# Reading an Antibody Interface on a Tautomerase-like Domain

## The starting design and how it sits

The target is a 4-oxalocrotonate tautomerase-like domain-containing protein from Microbacteriaceae. The binder is an antibody Fv, one heavy and one light variable domain. Every structure here is a computer model, and every verdict on binding is read from such models, not from an experiment.

Target sequence: MPLVNVKLFEHRLREDPELAKRLAVAIDEVVAEHCTAPGGKRPDTWVTVEGVPREQWTFNGETR

Starting design, heavy chain then light chain: VH: EVQLLESGPGLVKPSQTLSLTCTVSGGSVSESFNYYSWIRQHPGKGLEWIGYIASTGNIQYNPSLKSRVAMSVDTSKNQFSLTLSSVTAADTAVYYCARQNIANLEKEIWGQGTLVTVSS VL: DIQMTQSPSSLSASVGDRVTIACRASQSINSYLNWYQQKPGKAPKLLIYAASLLGSGVPSRFSGSGSGTDFTLTISSVRPEDFATYFCQQTYSRIRTFGQGTKVDIK

Predicted complex (target, then binder):
Amino acid sequence: MPLVNVKLFEHRLREDPELAKRLAVAIDEVVAEHCTAPGGKRPDTWVTVEGVPREQWTFNGETR
Amino acid sequence: EVQLLESGPGLVKPSQTLSLTCTVSGGSVSESFNYYSWIRQHPGKGLEWIGYIASTGNIQYNPSLKSRVAMSVDTSKNQFSLTLSSVTAADTAVYYCARQNIANLEKEIWGQGTLVTVSS
Amino acid sequence: DIQMTQSPSSLSASVGDRVTIACRASQSINSYLNWYQQKPGKAPKLLIYAASLLGSGVPSRFSGSGSGTDFTLTISSVRPEDFATYFCQQTYSRIRTFGQGTKVDIK
Repeated sequence: MPLVNVKLFEHRLREDPELAKRLAVAIDEVVAEHCTAPGGKRPDTWVTVEGVPREQWTFNGETR
Repeated sequence: EVQLLESGPGLVKPSQTLSLTCTVSGGSVSESFNYYSWIRQHPGKGLEWIGYIASTGNIQYNPSLKSRVAMSVDTSKNQFSLTLSSVTAADTAVYYCARQNIANLEKEIWGQGTLVTVSS
Repeated sequence: DIQMTQSPSSLSASVGDRVTIACRASQSINSYLNWYQQKPGKAPKLLIYAASLLGSGVPSRFSGSGSGTDFTLTISSVRPEDFATYFCQQTYSRIRTFGQGTKVDIK
């Protein structure tokens, strides 16, 4: 059972209430294309989309 | 803007092979995450899915047509193609090509369709 | 094969009416259901994907609902440009299938 975790800036989820659903559905289809079992049945797939506050991100120690 | 256009003969004789090509413009057939599909519509009837070829090379065909159908992609000509062998009058239809980007499902691109008549 | 059955086969509506079209799958397809609009002489246009998400550039008067086997396309207030034939399609299976279509005519 595939599991895909997505973390992105929290405000993106707040500013676009349907973003998590659109993103999860697209990822689910990509997983199905690459991970479909013999006989053509798509895998049961978990996709989670998590907003992380911008101030809790750093790149090479710097907040951006 | 990506556009698709079907091309091929409008008239095919029974027992021959129907060959259609879909030309992609405004984009590349080599882009990842695409399904390149063929769909047909018999006169006065609904839509029948024929199959797709994915950017990965994976192919799926309608089981009712699987023994007679083949699909391919030609990256040098920016085209994808359909052949249907041993045609009969029952294969008379409007044939559509379509592209779905599976990373961006809200948008599908369809050609305008081309009528193929199978007749003596 | 997953069979998709639409009802009704046709209906008549006046401008401003609320229109609903049903689509039933022969087995559960979760939410892997698209809706298409087709006008005479034109290619189908995607309206709804994943049962409820609007296609690109589709007016908000169109909505989709359902999961499992029973799905509905709704036009909240029909406009002259909405008189067309509507098709559902399941995308759960890699072998796609369309419903037979529902023709919406002006009354």

Residues are numbered sequentially along each chain shown. Binder residues are labelled heavy or light; a residue with neither label belongs to the target.

The binder sits on a target helix running from about Lys21 to His34, and on the loop after it, out to Arg42. The helix offers acids (Asp28, Glu29, Glu33), a nonpolar strip (Val25, Ala26, Val30) and a basic end (Lys21, Arg22).

In the starting model, heavy Tyr35, Thr56 and Asn58 hydrogen-bond to Glu33, and Tyr35 also to Glu29. Heavy Phe33, Ile102 and Leu105 cover the nonpolar strip. On the light chain, Tyr32 meets Asp28 and Arg42, Ala50 and Leu53 lie over Val25, Lys21 and Arg22, Thr91 and Tyr92 hold Arg42, and Arg94 and Arg96 form salt bridges with Glu33 and Glu29.

Each round tries one or more swaps on the baseline, the best design so far. A swap set is carried forward only if it is predicted to beat that baseline.

## CDR-H2, CDR-L1 and CDR-L3

Q: Round 1 tries heavy N58Y + light Y32N + light T91E. Heavy Asn58 hydrogen-bonds to Glu33, light Tyr32 contacts Asp28 and Arg42, and light Thr91 holds Arg42 through its backbone. Is this variant an improvement over the baseline for binding the target?

A: No, it is a predicted step backward, so the starting design stays the baseline. None of the three new side chains is placed reliably, so the new contacts are unknown. One plausible factor is the loss of light Tyr32's aromatic ring, but the swaps are not separated.

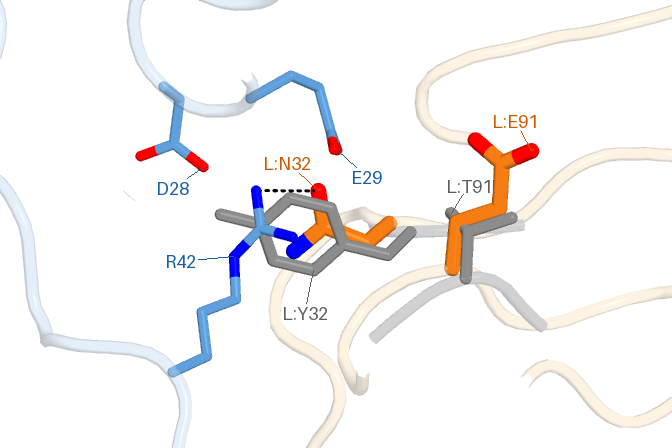
Light Y32N and light T91E beside Asp28, Glu29 and Arg42, with the old side chains gray, the new ones orange and the target's residues blue. Here and below, any dashes link polar atoms that lie close in one sampled model; a bond that most other predictions lack is treated as absent in the text.

## CDR-H1 and CDR-H2 beside the glutamates

Q: Round 2 tries heavy Y35R + heavy A103L. Heavy Tyr35, in CDR-H1, hydrogen-bonds to Glu29 and Glu33; heavy Ala103, in CDR-H3, only grazes Ala26 and Val30. Does predicted binding to the target drop?

A: No, it climbs by a large margin in the prediction, and both swaps join the baseline. Heavy Arg35 now forms salt bridges with both Glu29 and Glu33, while Leu103 still only grazes the helix. The likely reason is that a positive charge suits two neighboring acids better than a neutral phenol, though Leu103 arrived in the same round.

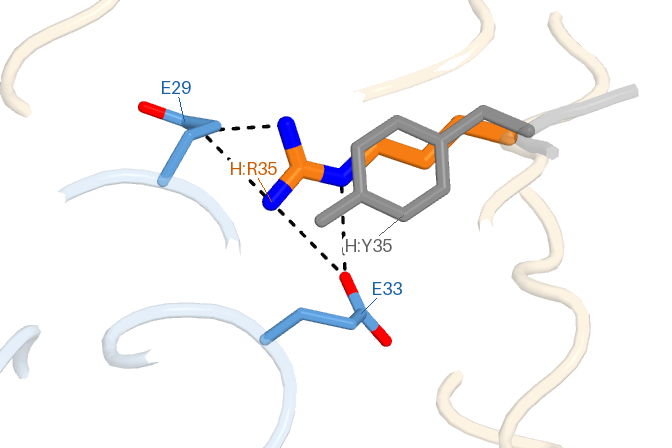
Heavy Y35R beside Glu29 and Glu33.

Q: Round 3 tries heavy T56H + heavy N58R, both in CDR-H2. Thr56 hydrogen-bonds to Glu33 and also rests on His34; Asn58 hydrogen-bonds to Glu33's side chain and backbone. Which way does predicted binding move?

A: Upward: binding is predicted to improve, and both swaps are carried forward. Heavy His56 repeats the contacts of Thr56. Heavy Arg58 keeps its bond to the Glu33 backbone and adds a salt bridge to the side chain, and heavy Tyr52 now hydrogen-bonds to Glu33 too. The added charge pairing at 58 is a reasonable explanation, but the two swaps are not tested apart.

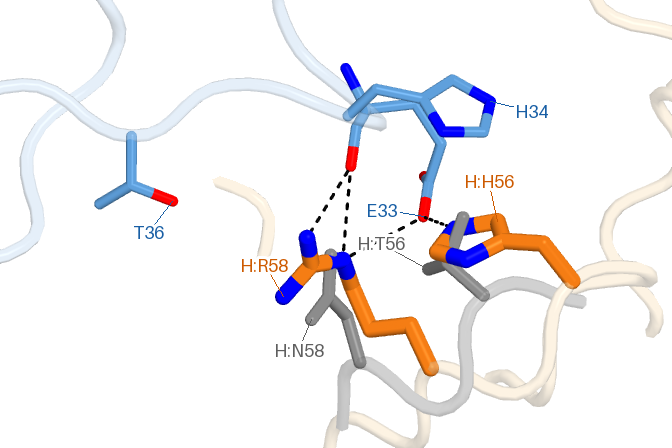
Heavy T56H and heavy N58R beside Glu33, His34 and Thr36.

Q: Round 4 tries heavy R35A + light Y92Q. Heavy Arg35 bridges Glu29 and Glu33; light Tyr92, in CDR-L3, lies against Arg42. Does this variant bind the target less well than the baseline?

A: Yes, far less well by prediction, and the baseline stands. Neither new side chain has a dependable position in the model. Alanine carries no charge, so the two glutamates probably lose a partner, though light Y92Q may share the blame.

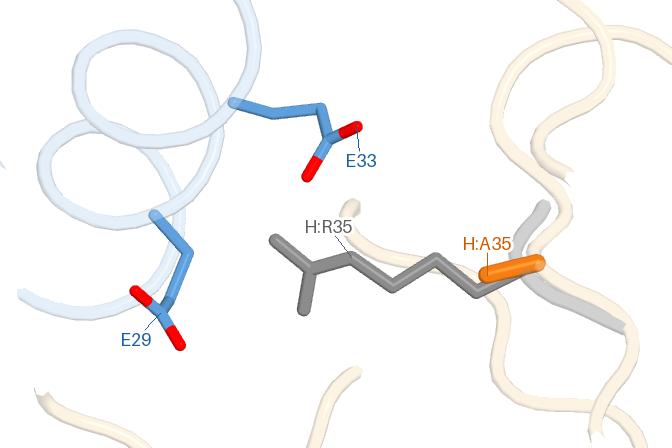
Heavy R35A beside Glu29 and Glu33.

Q: Round 5 tries heavy R35K + light Y92G. The old contacts are those of the previous round: Arg35 on Glu29 and Glu33, Tyr92 on Arg42. Which describes the variant better, a stronger predicted binder than the baseline or a weaker one?

A: A much weaker one, in the prediction, so the baseline is kept. Heavy Lys35 still forms salt bridges with both glutamates, so charge alone does not account for the fall. Light Gly92 has almost no contact with Arg42, and light Tyr32 loses its hydrogen bond there. Losing the Tyr92 side chain may contribute, but the round cannot divide the cost between the two swaps.

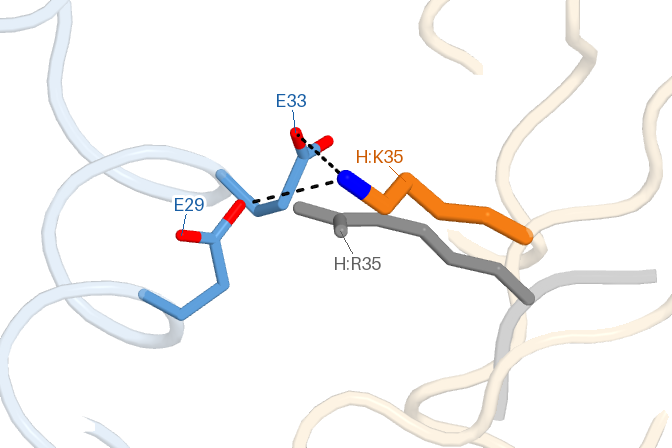
Heavy R35K beside Glu29 and Glu33.

## CDR-H2 and the light chain over the helix

Q: Round 6 tries heavy Y52L + light Y49K + light L53M. Heavy Tyr52 hydrogen-bonds to Glu33, light Tyr49 (framework) rests on Val25, and light Leu53 (CDR-L2) covers Lys21 and Val25. We are deciding which designs to keep, so should this one bind the target worse than the baseline?

A: Yes, much worse according to the prediction, and it is not kept. The model gives no reliable placement for any of the new side chains. Leucine cannot hydrogen-bond to Glu33 through its side chain, which may be part of the cost, but three positions changed together.

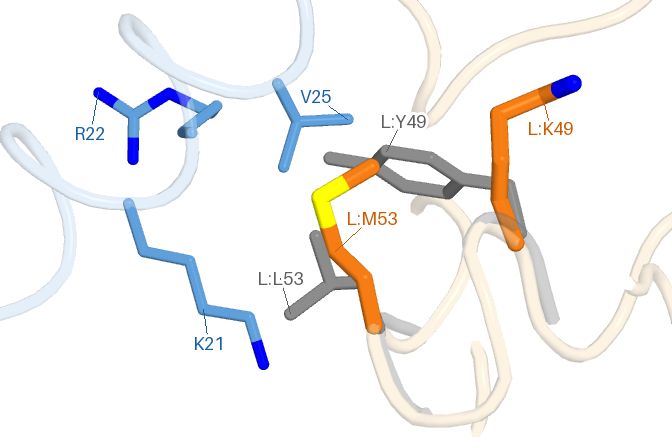
Light L53M and light Y49K beside Lys21, Arg22 and Val25.

Q: Round 7 tries heavy R58F + light L53S. Heavy Arg58 has a salt bridge to Glu33 and a hydrogen bond to its backbone; light Leu53 covers Lys21 and Val25. Is this variant an improvement for binding the target?

A: No, it is predicted to be worse, and the baseline is unchanged. Heavy Phe58 lies against Glu33 and His34, while light Ser53 has no stable contact with the target. Phenylalanine has no charge to answer Glu33, a likely part of the loss alongside the missing leucine.

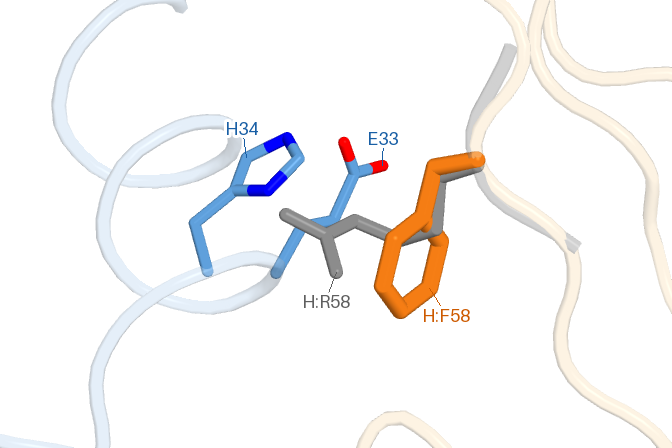
Heavy R58F beside Glu33 and His34, with the old binder laid onto the new pose.

Q: Round 8 tries heavy L105V + light S52E + light R94E. Heavy Leu105 (CDR-H3) covers Val25 and Glu29, light Ser52 (CDR-L2) just brushes Lys21, and light Arg94 (CDR-L3) hydrogen-bonds to Thr36 and to the backbones of Ala32, Glu33 and Cys35. Does predicted binding drop?

A: Yes, it drops steeply in the prediction, and none of the swaps is carried forward. Light Glu52 does gain a salt bridge to Lys21, but heavy Val105 no longer reaches Val25, and light Glu94 contacts Gly39 and Gly40 instead of its old partners. An acid at 94 is probably unwelcome so near Glu33, though the round does not isolate it.

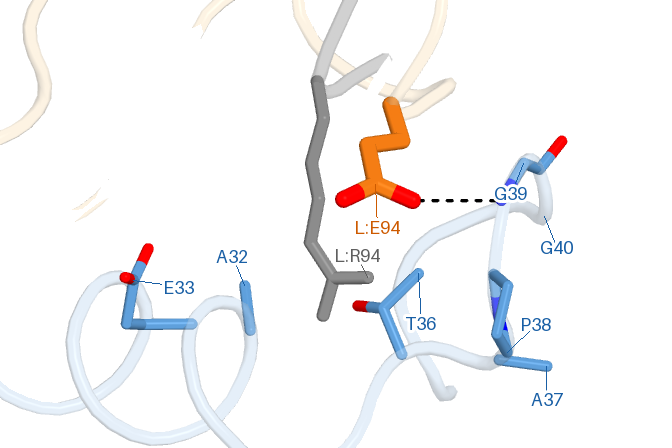
Light R94E beside Ala32, Glu33, Thr36, Ala37, Pro38, Gly39 and Gly40.

## CDR-H3 and the light framework

Q: Round 9 tries heavy L103D + light Y49W. Heavy Leu103 grazes Ala26 and Val30, and light Tyr49 rests on Val25. Which way does predicted binding move?

A: Downward, and far: binding is predicted to deteriorate, so the baseline holds. Light Trp49 touches Arg22 as well as Val25, yet this extra contact does not rescue the design. Heavy Asp103 keeps only a faint touch on Ala26; a charged acid beside nonpolar residues is a plausible problem, though Trp49 is not cleared.

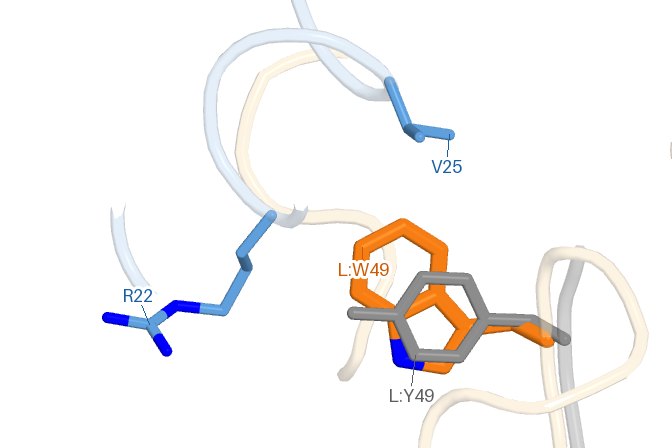
Light Y49W beside Arg22 and Val25.

## CDR-L1 beside Asp28 and Arg42

Q: Round 10 tries light Y32D + light T91L. Tyr32 hydrogen-bonds to Asp28 and Arg42 and lies against both; Thr91 holds Arg42 through its backbone. Does this variant bind the target less well than the baseline?

A: Yes, far less well by prediction, and neither swap is kept. The model is unsure where both new side chains go. An aspartate at light 32 would probably be repelled by Asp28, but Leu91 came with it, so this remains a suggestion.

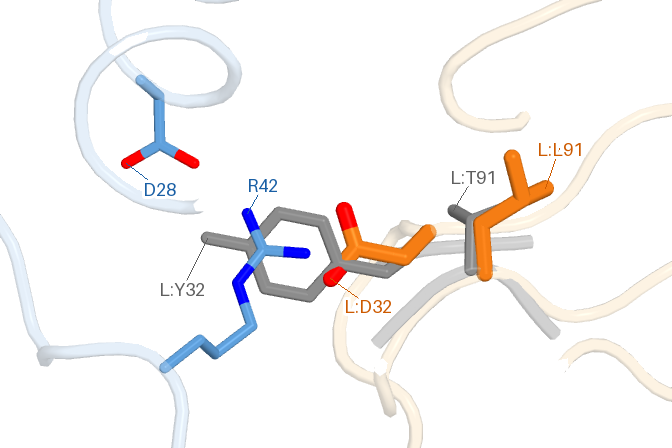
Light Y32D and light T91L beside Asp28 and Arg42.

Q: Round 11 tries heavy L105Y + light Y32W. Heavy Leu105 covers Val25 and Glu29; light Tyr32 hydrogen-bonds to Asp28 and Arg42. Is the variant a stronger predicted binder than the baseline, or a weaker one?

A: A much weaker one, the prediction says, and the baseline is retained. Light Trp32 spreads over Val25, Asp28, Glu29 and Arg42 but makes no hydrogen bond. Heavy Tyr105 hydrogen-bonds to Glu29 but leaves Val25, and light Arg96 loses its salt bridge to Glu29. That lost charge pair may explain some of the fall.

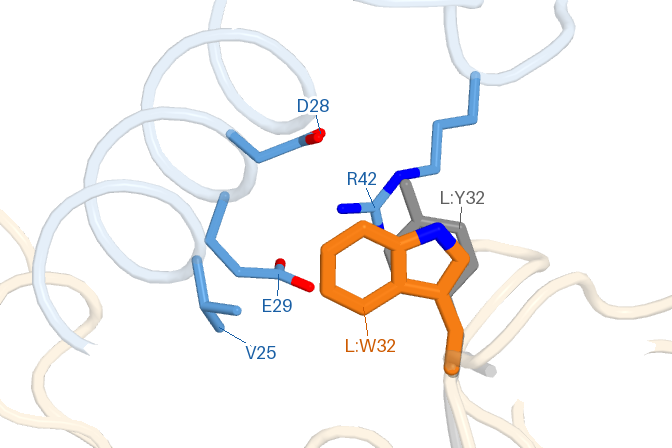
Light Y32W beside Val25, Asp28, Glu29 and Arg42.

## CDR-H3 over the nonpolar strip, with its neighbors

Q: Round 12 tries heavy R58K + heavy I102F + light L53N. Arg58 pairs with Glu33, Ile102 (CDR-H3) covers Glu29, Val30 and Glu33, and light Leu53 covers Lys21 and Val25. Should we expect this design to bind the target worse than the baseline?

A: Yes, much worse in the prediction, and it is set aside. Heavy Phe102 touches the same three residues as Ile102. Heavy Lys58, however, scarcely reaches Glu33, and light Asn53 has only a faint touch on Lys21. The lost salt bridge at 58 is a likely contributor, one of several.

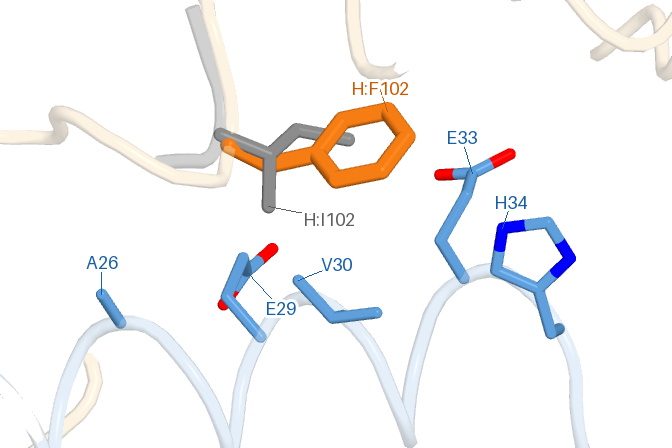
Heavy I102F beside Ala26, Glu29, Val30, Glu33 and His34.

Q: Round 13 tries heavy Y52F + light Y92H + light R94K. Heavy Tyr52 hydrogen-bonds to Glu33, light Tyr92 lies on Arg42, and light Arg94 hydrogen-bonds to Thr36 and three backbone positions. Is this variant an improvement?

A: No, it is predicted to bind less well, and the baseline does not change. Heavy Phe52 finds no lasting contact, light His92 touches Arg42 only lightly, and light Lys94 just meets Gly40. The loss of polar contacts at heavy 52 and light 94 probably matters, in proportions the round cannot give.

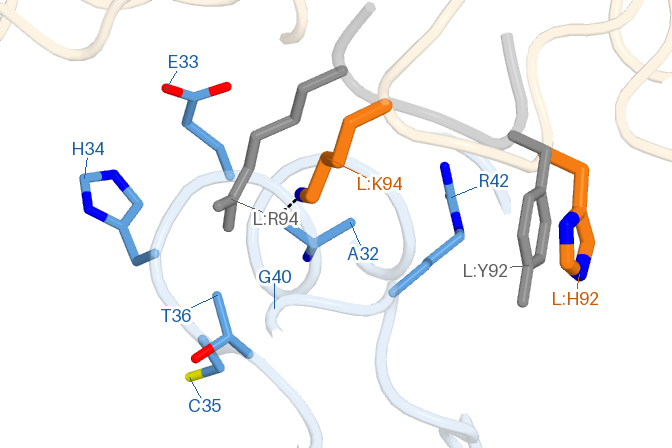
Light R94K and light Y92H beside Ala32, Glu33, His34, Cys35, Thr36, Gly40 and Arg42.

Q: Round 14 tries heavy N34Q + heavy I102L + light S52D. Heavy Asn34 (CDR-H1) has no stable target contact, Ile102 covers Glu29, Val30 and Glu33, and light Ser52 brushes Lys21. Does predicted binding drop?

A: No, it climbs in the prediction, and all three swaps enter the baseline. Heavy Gln34 still makes no stable contact, and Leu102 keeps Val30 and Glu33 but leaves Glu29. Light Asp52 forms a salt bridge with Lys21, the clearest new contact and a plausible source of the gain, although the swaps are not separated.

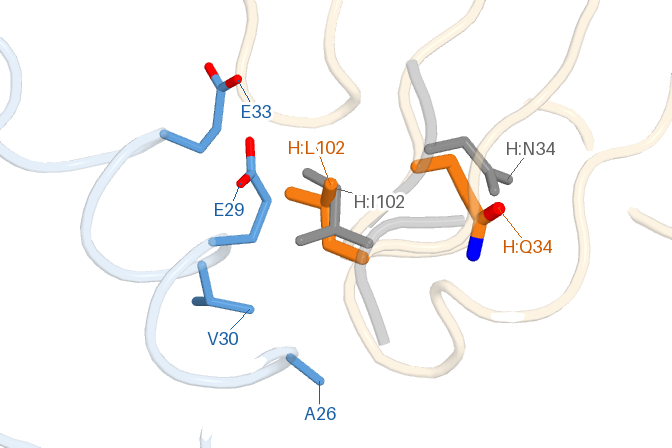
Heavy I102L and heavy N34Q beside Ala26, Glu29, Val30 and Glu33.

Q: Round 15 tries heavy R58K + heavy L102V. Arg58 pairs with Glu33, and Leu102 covers Val30 and Glu33. Which way does predicted binding move?

A: Sharply downward in the prediction, so the baseline stays put. Heavy Lys58 again scarcely touches Glu33, and Val102 contacts Glu29 and Val30 but no longer Glu33. Weaker contact with Glu33 from both positions is the likely reason.

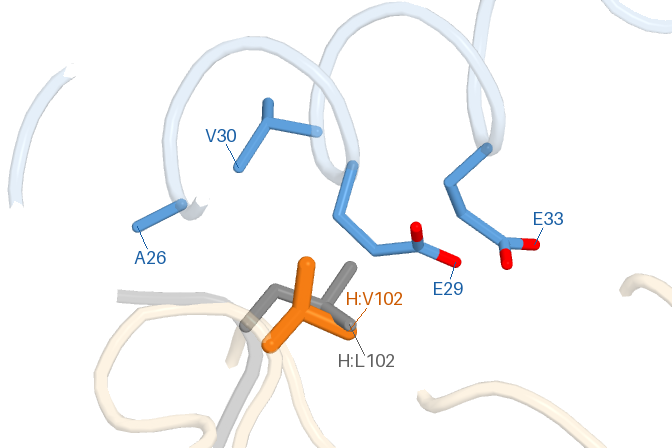
Heavy L102V beside Ala26, Glu29, Val30 and Glu33.

## The basic end of the helix and the light-chain loops

Q: Round 16 tries heavy E106R + light Y92H. Heavy Glu106 (CDR-H3) only skims Arg22, and light Tyr92 lies on Arg42. Does this variant bind the target less well than the baseline?

A: No, about as well by prediction, and with no gain the baseline is kept. Heavy Arg106 rests on Arg22 despite the like charges, and light His92 makes only slight contact with Arg42. The contacts do not show why the result comes out even.

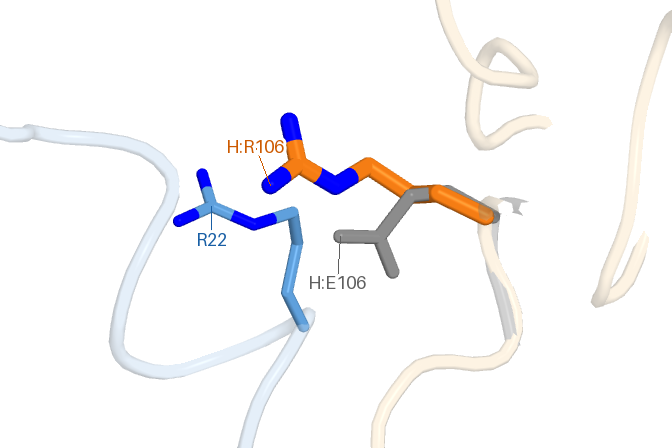
Heavy E106R beside Arg22.

Q: Round 17 tries heavy H56L + light Y32R + light L53F. Heavy His56 hydrogen-bonds to Glu33, light Tyr32 to Asp28 and Arg42, and light Leu53 covers Lys21 and Val25. Stronger predicted binder than the baseline, or weaker?

A: Weaker, by prediction, and the swaps are dropped. Light Arg32 gains salt bridges to Asp28 and Glu29 but sits near the like-charged Arg42. Phe53 keeps the contacts of Leu53, while heavy Leu56 loses Glu33. Light Tyr49 and Ala50 also come away from Val25, and this lost nonpolar contact may outweigh the new charge pairs.

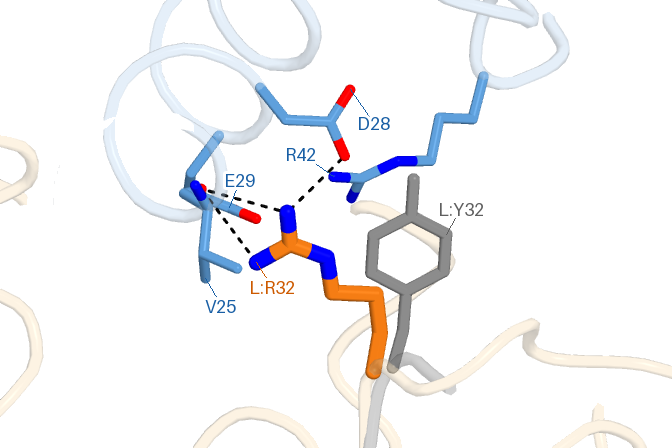
Light Y32R beside Val25, Asp28, Glu29 and Arg42.

Q: Round 18 tries heavy R58N + light R94A. Arg58 pairs with Glu33, and light Arg94 hydrogen-bonds to Thr36 and the backbones of Ala32, Glu33 and Cys35. Should this design bind the target worse than the baseline?

A: Yes, worse in the prediction, and the baseline is unchanged. Heavy Asn58 keeps a hydrogen bond to Glu33 but not the salt bridge, and light Ala94 shifts to Gly39 and Gly40. Losing two arginines beside an acidic patch probably explains the drop, without showing which matters more.

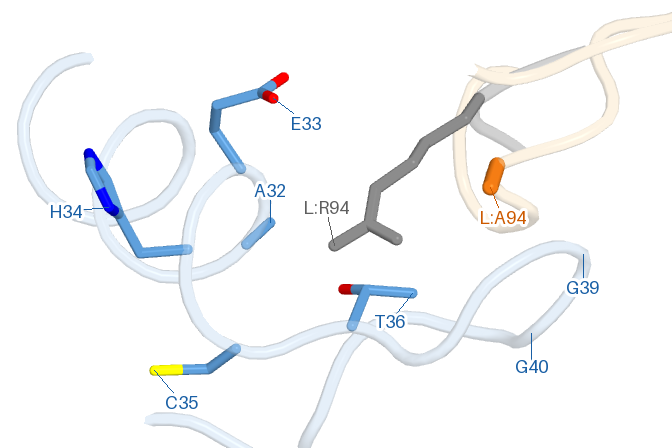
Light R94A beside Ala32, Glu33, His34, Cys35, Thr36, Gly39 and Gly40.

## The whole interface

The overall best is the baseline set in round 14. It differs from the start by heavy N34Q + Y35R + T56H + N58R + I102L + A103L and light S52D. It is predicted to bind far better than the starting design, with moderate confidence in the modelled interface.

Final design, heavy chain then light chain: VH: EVQLLESGPGLVKPSQTLSLTCTVSGGSVSESFQRYSWIRQHPGKGLEWIGYIASHGRIQYNPSLKSRVAMSVDTSKNQFSLTLSSVTAADTAVYYCARQNLLNLEKEIWGQGTLVTVSS VL: DIQMTQSPSSLSASVGDRVTIACRASQSINSYLNWYQQKPGKAPKLLIYAADLLGSGVPSRFSGSGSGTDFTLTISSVRPEDFATYFCQQTYSRIRTFGQGTKVDIK

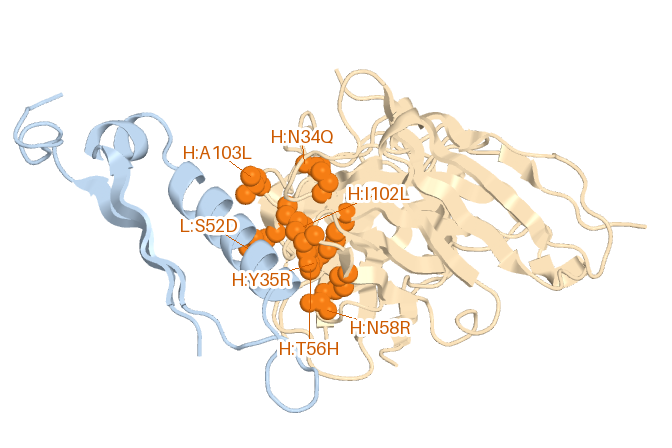
The whole final complex, with the target pale blue, the binder pale orange and the side chains that differ from the start shown as orange spheres.

## What this target wants from a binder

The predictions favor positive charge over Glu29 and Glu33. Arginine is the best choice seen at heavy 35 and 58, and every replacement tried for either falls, always alongside another swap. Lysine is no substitute at either position in these rounds. Light Arg94 follows the same pattern: glutamate, lysine and alanine all appear in losing sets. Heavy Tyr52 and His56 add hydrogen bonds to Glu33, and nonpolar replacements there also lose.

Over Val25, Ala26 and Val30, they favor fitted nonpolar side chains: leucine at heavy 102 and 105 and at light 53, with light Tyr49 beside them. Neither a smaller nor a larger side chain at heavy 105 or light 53 appears in a winning set.

Light Tyr32 does a double job between Asp28 and Arg42, and none of its four replacements wins. Light Tyr92 is less certain, since histidine there appears in one losing set and one even one. Near Lys21, an acid at light 52 makes sense: aspartate is in a winning set, though glutamate forms the same salt bridge in a losing one.

What to avoid is an acid facing Asp28 or Glu33, a charge against the nonpolar strip, and the assumption that more contacts mean better binding. Most swaps were tested in company, so these are leanings to test one at a time.